Q: What surface of the target does this binder cover?

A: A largely helical face of Hypoxic response protein 1, from Eubacteriales, where nonpolar patches lie among charged side chains. The 78-residue minibinder lays two helices across it.

Q: The target sequence is: MAYVSEVMNTRVVSVPSHEQVTKAAQLMSEHNIGSIPVVDNGQIKGMLTDRDIVLRCVAEGKDPTHVKVGDIMTTGTVYITPHQSVDDAVRMMSYEQIRRLPVVEDGKLAGIISLADLARMRDHTEVAQAICEISKP

The starting binder is: MSSRERSEEDWIRRLSILALRLLIKVAEKEIEELRELIERLERSGSDEKYIEIFKEQLEDDEKWLKRFRKVLEELEKQ

Structure prediction before any mutation:
């Protein structure tokens, strides 16, 4: 059984709540991600998703340079701790219909875990391929 | 409506179109990568529970991409 801390990405792209929506969209594109943690002073405040931007800014005709990330982000999202299992992370991402799950300890963002990263660990990626072959049922 | 107001509305629309095009590119790439990963997992005999989770995510992603494209079409008509 693998722990979240063993597989999470600790280099996390994030935005502060006062940031412009246009900057967040640029970061999403630059890093090929559809969601970004919103973090103020190390404390996680929520998640901003591409769906939030479309529904709460673009579709409403608002100016994306004037709208702040904190005004449209999703609050009350689920978080996972570094000490929980990878299976728990997969179940949470499925139930909540999210691709990227913030890893939080003591209110601080410790990392992020994604379905894509987990799939690469269990398929034929360069690093995970040898592990996958050893672990085949 | 004044010429400044029309220019501001046009600029906002253009920025919204640019942002939406960026998000559509991300969504398209994520869908392509997820399809590829599902196919690899199926061929490798990976845990069927994980494959089902990824297929559900793919279906949801495709639904949202269709919504993004619809919003883009409406903005481009203006």
């Amino acid at each position: 059984m693998a722990y979240v801390s063993e597989v999470m990405n600790t280099r996390v792209v994030s935005v502060p709540s006062h940031e412009q929506v246009t900057k967040a969209a640029q970061l999403m594109s630059e890093h090929n991600i559809g969601s970004i943690p919103v973090v103020d002073n190390g404390q996680i405040k929520g998640m901003l998703t591409d769906r939030d931007i479309v529904l709460r800014c673009v579709a409403e005709g608002k100016d994306p340079t004037h709208v702040k990330v904190g005004d449209i982000m999703t609050t009350g999202t689920v978080y996972i701790t570094p000490h929980q299992s990878v299976d728990d992370a997969v179940r949470m991402m499925s139930y909540e219909q999210i691709r990227r799950l913030p890893v939080v300890e003591d209110g601080k963002l410790a990392g992020i875990i994604s379905l894509a990263d987990l799939a690469r660990m269990r398929d034929h990626t360069e690093v995970a391929q040898a592990i996958c072959e050893i672990s085949k049922p | 409506m004044s010429s400044r107001e029309r220019s501001e509305e046009d600029w906002i629309r253009r920025l919204s179109i640019l942002a939406l095009r960026l998000l559509i590119k991300v969504a398209e790439k994520e869908i392509e990568e997820l399809r590829e990963l599902i196919e690899r997992l199926e061929r490798s005999g990976s845990d069927e529970k994980y494959i089902e989770i990824f297929k559900e995510q793919l279906e949801d992603d495709e639904k949202w991409l269709k919504r993004f494209r619809k919003v883009l079409e409406e903005l481009e008509k203006q």

How is each mutation judged?

A: Against the reference, the best design so far. The structures and all effects on binding are computed from a model of the interface, not measured.

Q: The first step makes Phe54Val, Gln57Asp, Asp61Gln and Trp64Gln in binder helix 2. What happens?

A: Predicted binding is far weaker, and the binder has no reliable placement. In the reference, Phe54 rests on target Leu115 and Ala119, Trp64 on target Arg51 and Leu55, and Gln57 on target Arg99, while Asp61 forms salt bridges with both arginines. Losing two rings and that charge probably removes too much support.

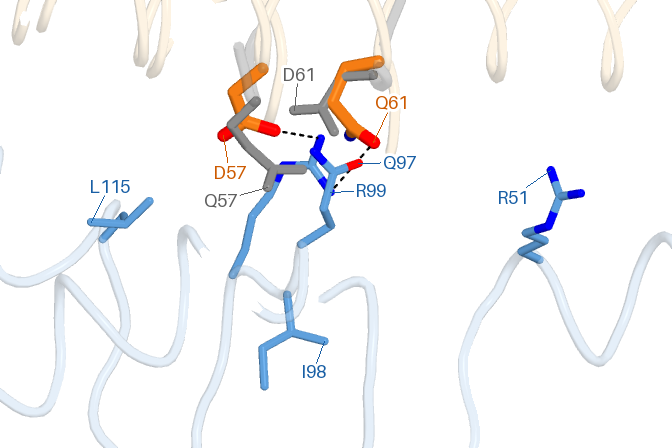
Gln57Asp and Asp61Gln, with old side chains gray, new ones orange, and target residues including Arg51 and Arg99 blue. Throughout, dashed lines are the polar contacts of just the one model drawn; the discussion ignores those that don't recur across predictions.

Q: And Val26Ala, in helix 1?

A: It is a far better predicted binder and becomes the reference. Valine touches target Ser29, Asn32 and Ile33; alanine keeps only Asn32. Binder Leu15 and Leu22 gain packing, while binder Glu30 loses both an unfavorable approach to target Asp50 and a salt bridge to target Arg99. The smaller side chain may let the helix settle better against this target loop.

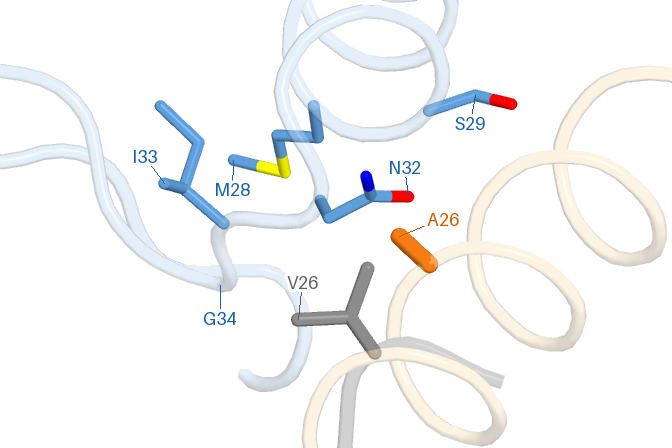
Val26Ala beside target Ser29, Asn32 and Ile33.

Q: What about Leu15Arg, Ala19His, Leu23Ala and Leu37Lys, along the same helix?

A: The design ranks far worse, with no dependable pose. Leu15 normally lies on target Pro64 and Thr65, Leu23 among target Ala25, Met28, Asp50 and Ile53, and Leu37 on target Ala116 and Ala119. Ala19 just grazes target Ala25. Stripping out three nonpolar contacts is a likely cause.

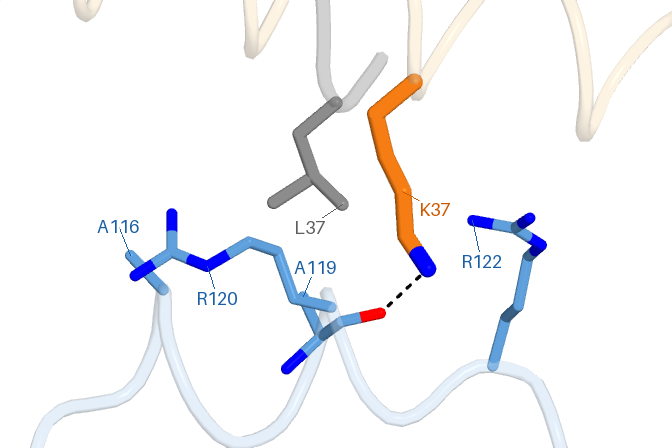
Leu37Lys near target Ala116, Ala119 and Arg120.

Q: What does Leu23Lys do alone?

A: It is expected to reduce affinity sharply, and the binding position becomes uncertain. The pocket around target Met28 and Ile53 seems to suit leucine's compact, nonpolar shape, even though target Asp50 offers lysine an opposite charge.

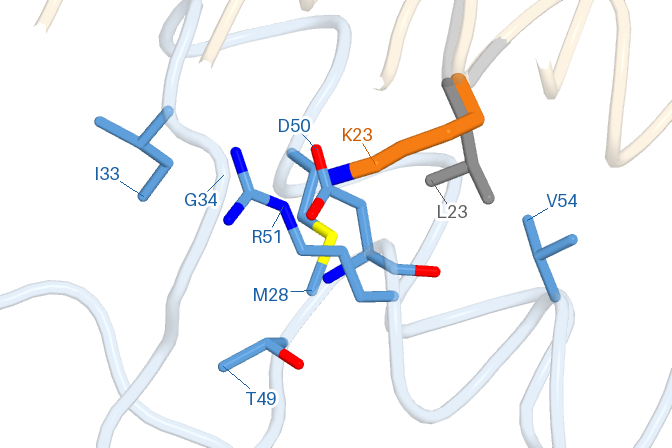
Leu23Lys laid onto the earlier pose, near target Met28 and Asp50.

Q: How does Leu23His fare with Leu37His, Lys49Ala and Asp60Asn?

A: It comes out far behind in the prediction, without a settled pose. Polar rings replace two packing leucines, and neutral asparagine cannot keep Asp60's salt bridge to target Arg51. Lys49 only brushes target Ser135 to begin with. The individual costs cannot be separated.

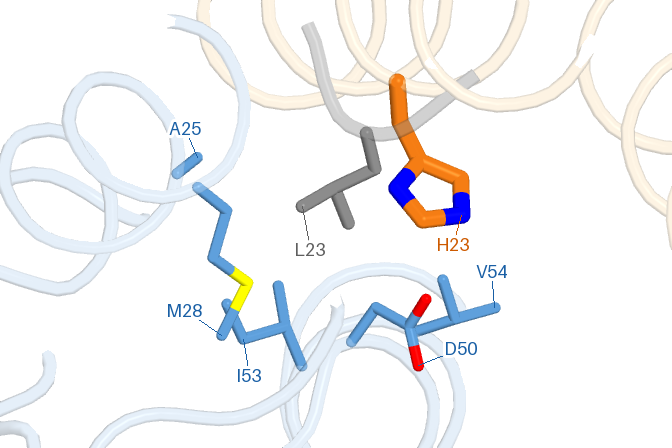
Leu23His laid onto the earlier pose, among target Ala25, Met28 and Ile53.

Q: And Leu15Val, Ser16Ala, Lys29Ala and Tyr50Phe?

A: Predicted binding is much weaker. Val15 keeps target Pro64 but loses Thr65, and Ala16 loosens serine's contact with target Val58. Ala29 still meets target Asn32, while Phe50, in helix 2, adds target Val127 to Ala128 and Ile131. Binder Glu30 again approaches target Asp50. That repulsion and the thinner helix 1 packing may both contribute.

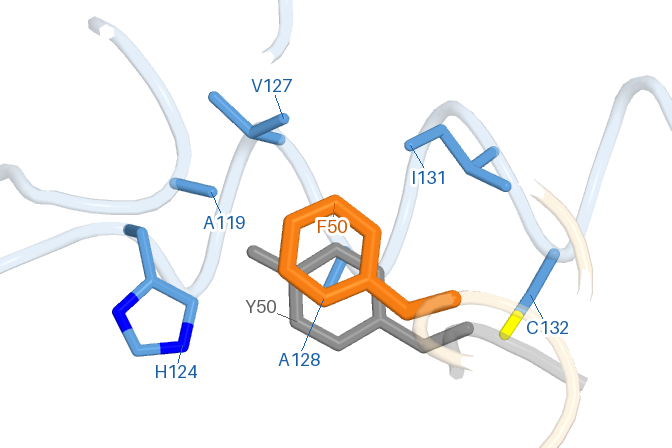
Tyr50Phe beside target Val127, Ala128 and Ile131.

Q: What follows from Leu23Phe, Glu33Asp, Gln57His and Asp61Phe?

A: A far poorer predicted binder, which cannot be placed with confidence. Phenylalanine may crowd the pocket Leu23 fills, and it cannot replace Asp61's salt bridges. Backbone hydrogen bonds linking Glu33 with target Arg120, and Gln57 with target Arg99, are also at stake.

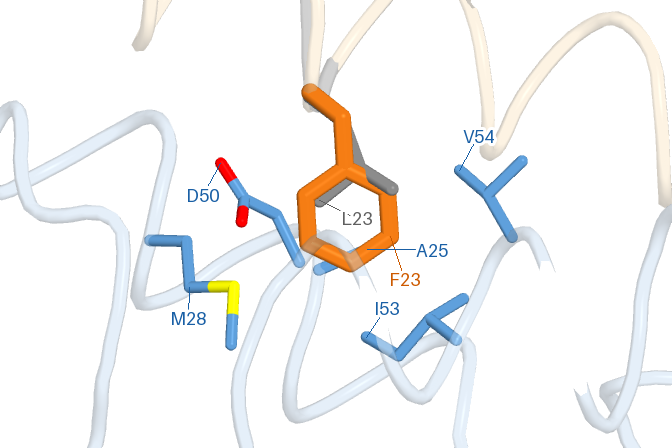
Leu23Phe laid onto the earlier pose, near target Met28, Asp50 and Ile53.

Q: What about Trp11Arg and Leu18Val, early in helix 1?

A: The pair ranks better and is carried forward. Trp11 has no stable partner, whereas Arg11 forms a salt bridge with Asp63 in a target loop. Position 18 makes no lasting contact either way, and binder Glu30 regains target Arg99. The new charge pair is a plausible reason, though it is not tested alone.

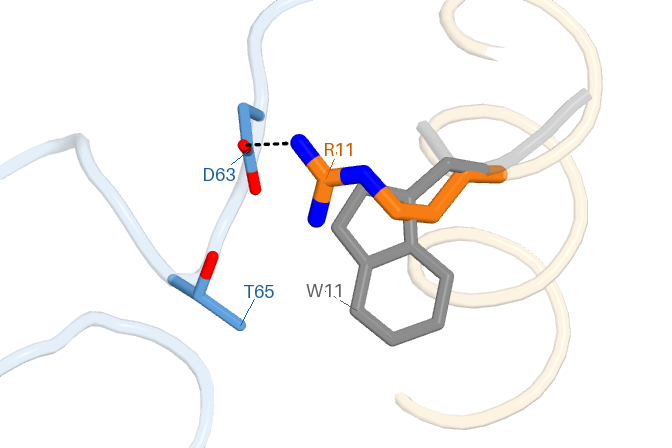
Trp11Arg with target Asp63 and Thr65.

Q: And Arg11Glu, Glu33Gln, Leu37Phe and Arg67Glu?

A: Predicted binding is about level, so the reference stays. Glu11 gives up the salt bridge, Phe37 keeps target Ala119 but not Ala116, and Glu67 loses a faint touch on target Leu55. Gln33 skims target Ala116 and Arg120. Binder Arg40 gains a hydrogen bond to the target's Ala119 backbone, which may offset the losses.

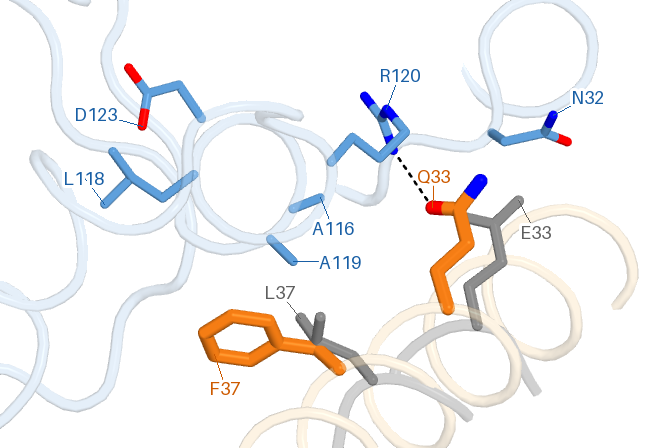
Leu37Phe and Glu33Gln near target Ala116, Ala119 and Arg120.

Q: What does Phe68Asn do, late in helix 2?

A: It ranks far worse. The ring covers target Asp50, Arg51 and Val54; small, polar asparagine reaches only Val54. Binder Asp60 also loses target Arg51, and binder Trp64 loses target Leu55, suggesting that the ring helps seat the helix.

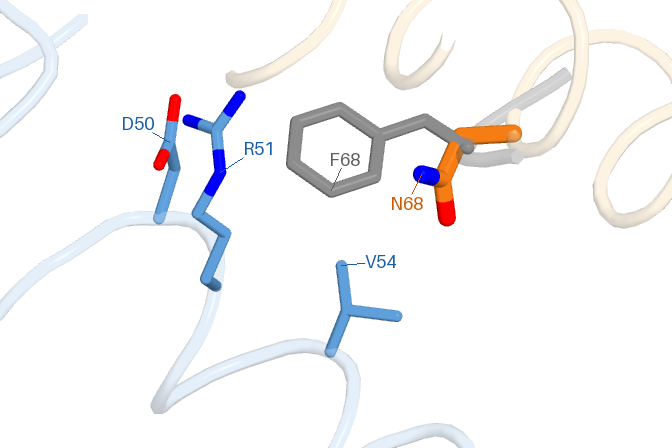
Phe68Asn against target Asp50, Arg51 and Val54.

Q: How about Glu8Phe with Gln57Asn?

A: They are expected to reduce affinity greatly. Phe8 removes a like charge near target Asp63 but finds no partner. Asn57 only grazes target Arg99, against which glutamine packs. That looser fit may matter, but the contacts hardly explain so large a drop.

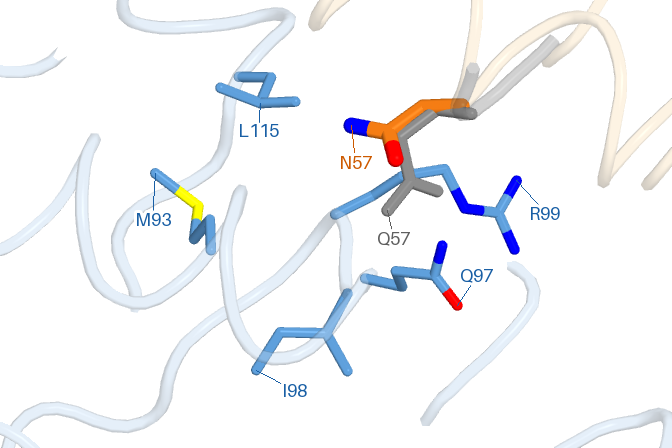
Gln57Asn near target Gln97, Arg99 and Leu115.

Q: And Leu15Gln, Leu20Tyr, Leu22Glu and Ile53Val?

A: The design falls far behind in the prediction, and its pose is unresolved. Leu20 and Ile53 make only marginal contact, but Leu22 lies along target Ala25, Gln26 and Ser29, and Leu15 against target Pro64. Making those last two leucines polar is the likelier cost.

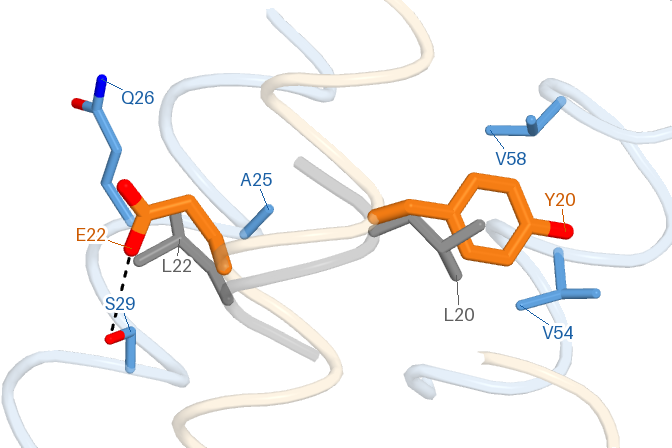
Leu22Glu and Leu20Tyr near target Ala25, Gln26 and Val58.

Q: What happens with Ser16Ile, in helix 1?

A: Predicted binding is far weaker. Isoleucine keeps target Val58 and adds Gly61 and Pro64, yet binder Phe54 loses target Ala119 and binder Gln57 loses target Arg99. Extra bulk here may tilt the binder, trading distant contacts for local ones.

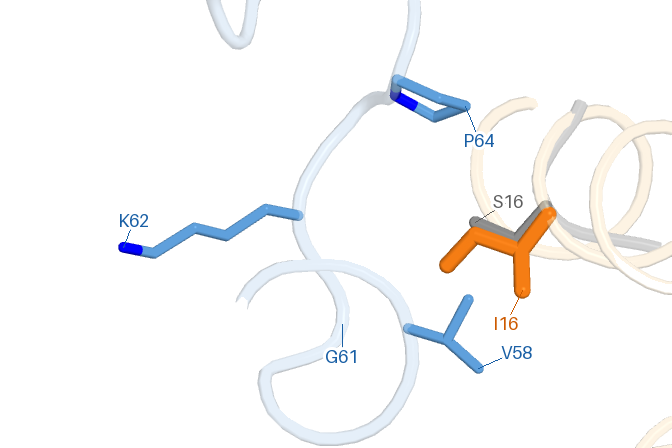
Ser16Ile beside target Val58, Gly61 and Pro64.

Q: What about Leu23Arg, Glu30Arg, Ile53Phe and Phe54Trp?

A: This is a much poorer predicted binder. Both arginines pair with target Asp50, and the larger rings spread around target Leu115, but Glu30's bridge to target Arg99 and Ala26's contact with target Asn32 disappear. Burying charge in leucine's pocket may cost more than the new contacts repay.

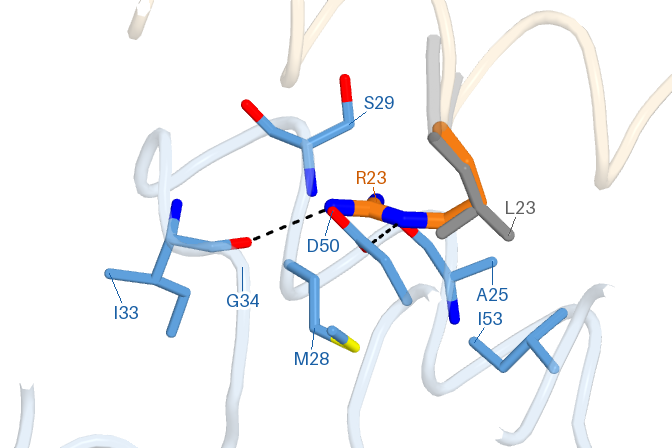
Leu23Arg among target Ala25, Met28, Ile33 and Asp50.

Q: And Asp10Glu, Ala19Val, Glu30Gln and Phe54Tyr?

A: The set comes out ahead in the prediction and becomes the reference. Val19 turns a slight touch into packing against target Thr22, Ala25 and Pro64. Gln30 exchanges its salt bridge for contact with target Asn32 and Ile33. Tyr54 keeps the ring's packing and adds a hydrogen bond to the target's Leu115 backbone. Position 10 stays unengaged. Any of the three altered contacts could contribute.

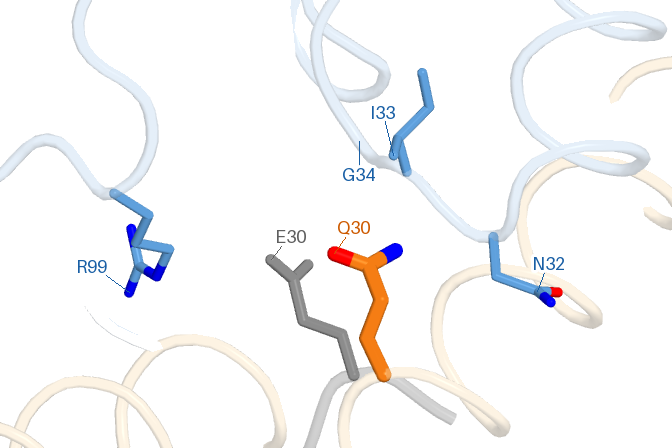
Glu30Gln near target Asn32, Ile33 and Arg99.

Q: How do Leu15Val, Arg40Asp, Tyr50Phe and Gln57Ala fare?

A: They rank about the same and are not kept. Asp40 loses the hydrogen bond to target Ala119, while binder Tyr54 gains one there. Val15 retains target Pro64, Phe50 adds target Val127 and Ala128, and Ala57 keeps target Arg99 but not Leu115. The earlier drop involving Leu15Val and Tyr50Phe may therefore owe more to Ser16Ala or Lys29Ala, though the backgrounds differ.

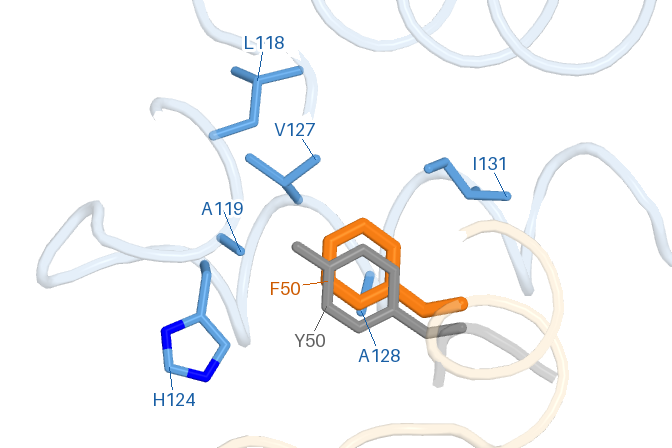
Tyr50Phe with target Val127, Ala128 and Ile131.

Q: Which design is best overall?

A: The one carrying Asp10Glu, Trp11Arg, Leu18Val, Ala19Val, Val26Ala, Glu30Gln and Phe54Tyr. It ranks far better than the start, with a confidently modelled interface.

Its sequence is: MSSRERSEEERIRRLSIVVLRLLIKAAEKQIEELRELIERLERSGSDEKYIEIYKEQLEDDEKWLKRFRKVLEELEKQ

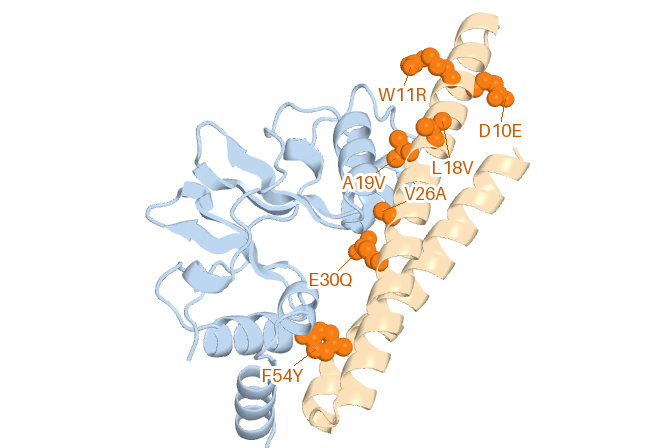
The final complex, with the target pale blue, the binder pale orange, and side chains that differ from the start as orange spheres.

Q: So what does this target want from a binder?

A: On helix 1, the predictions favor leucine at 23, small residues at 16 and 26, and nonpolar packing at 15, 19, 22 and 37. On helix 2, they favor aromatic rings at 54, 64 and 68, with acids at 60 and 61 facing the target's arginines. Arg11, Gln30 and Tyr54's hydrogen bond may help. Only positions 16, 23, 26 and 68 are tested singly, so the firmest advice is to avoid bulk at 16 and 26, charge at 23, and a small polar residue at 68.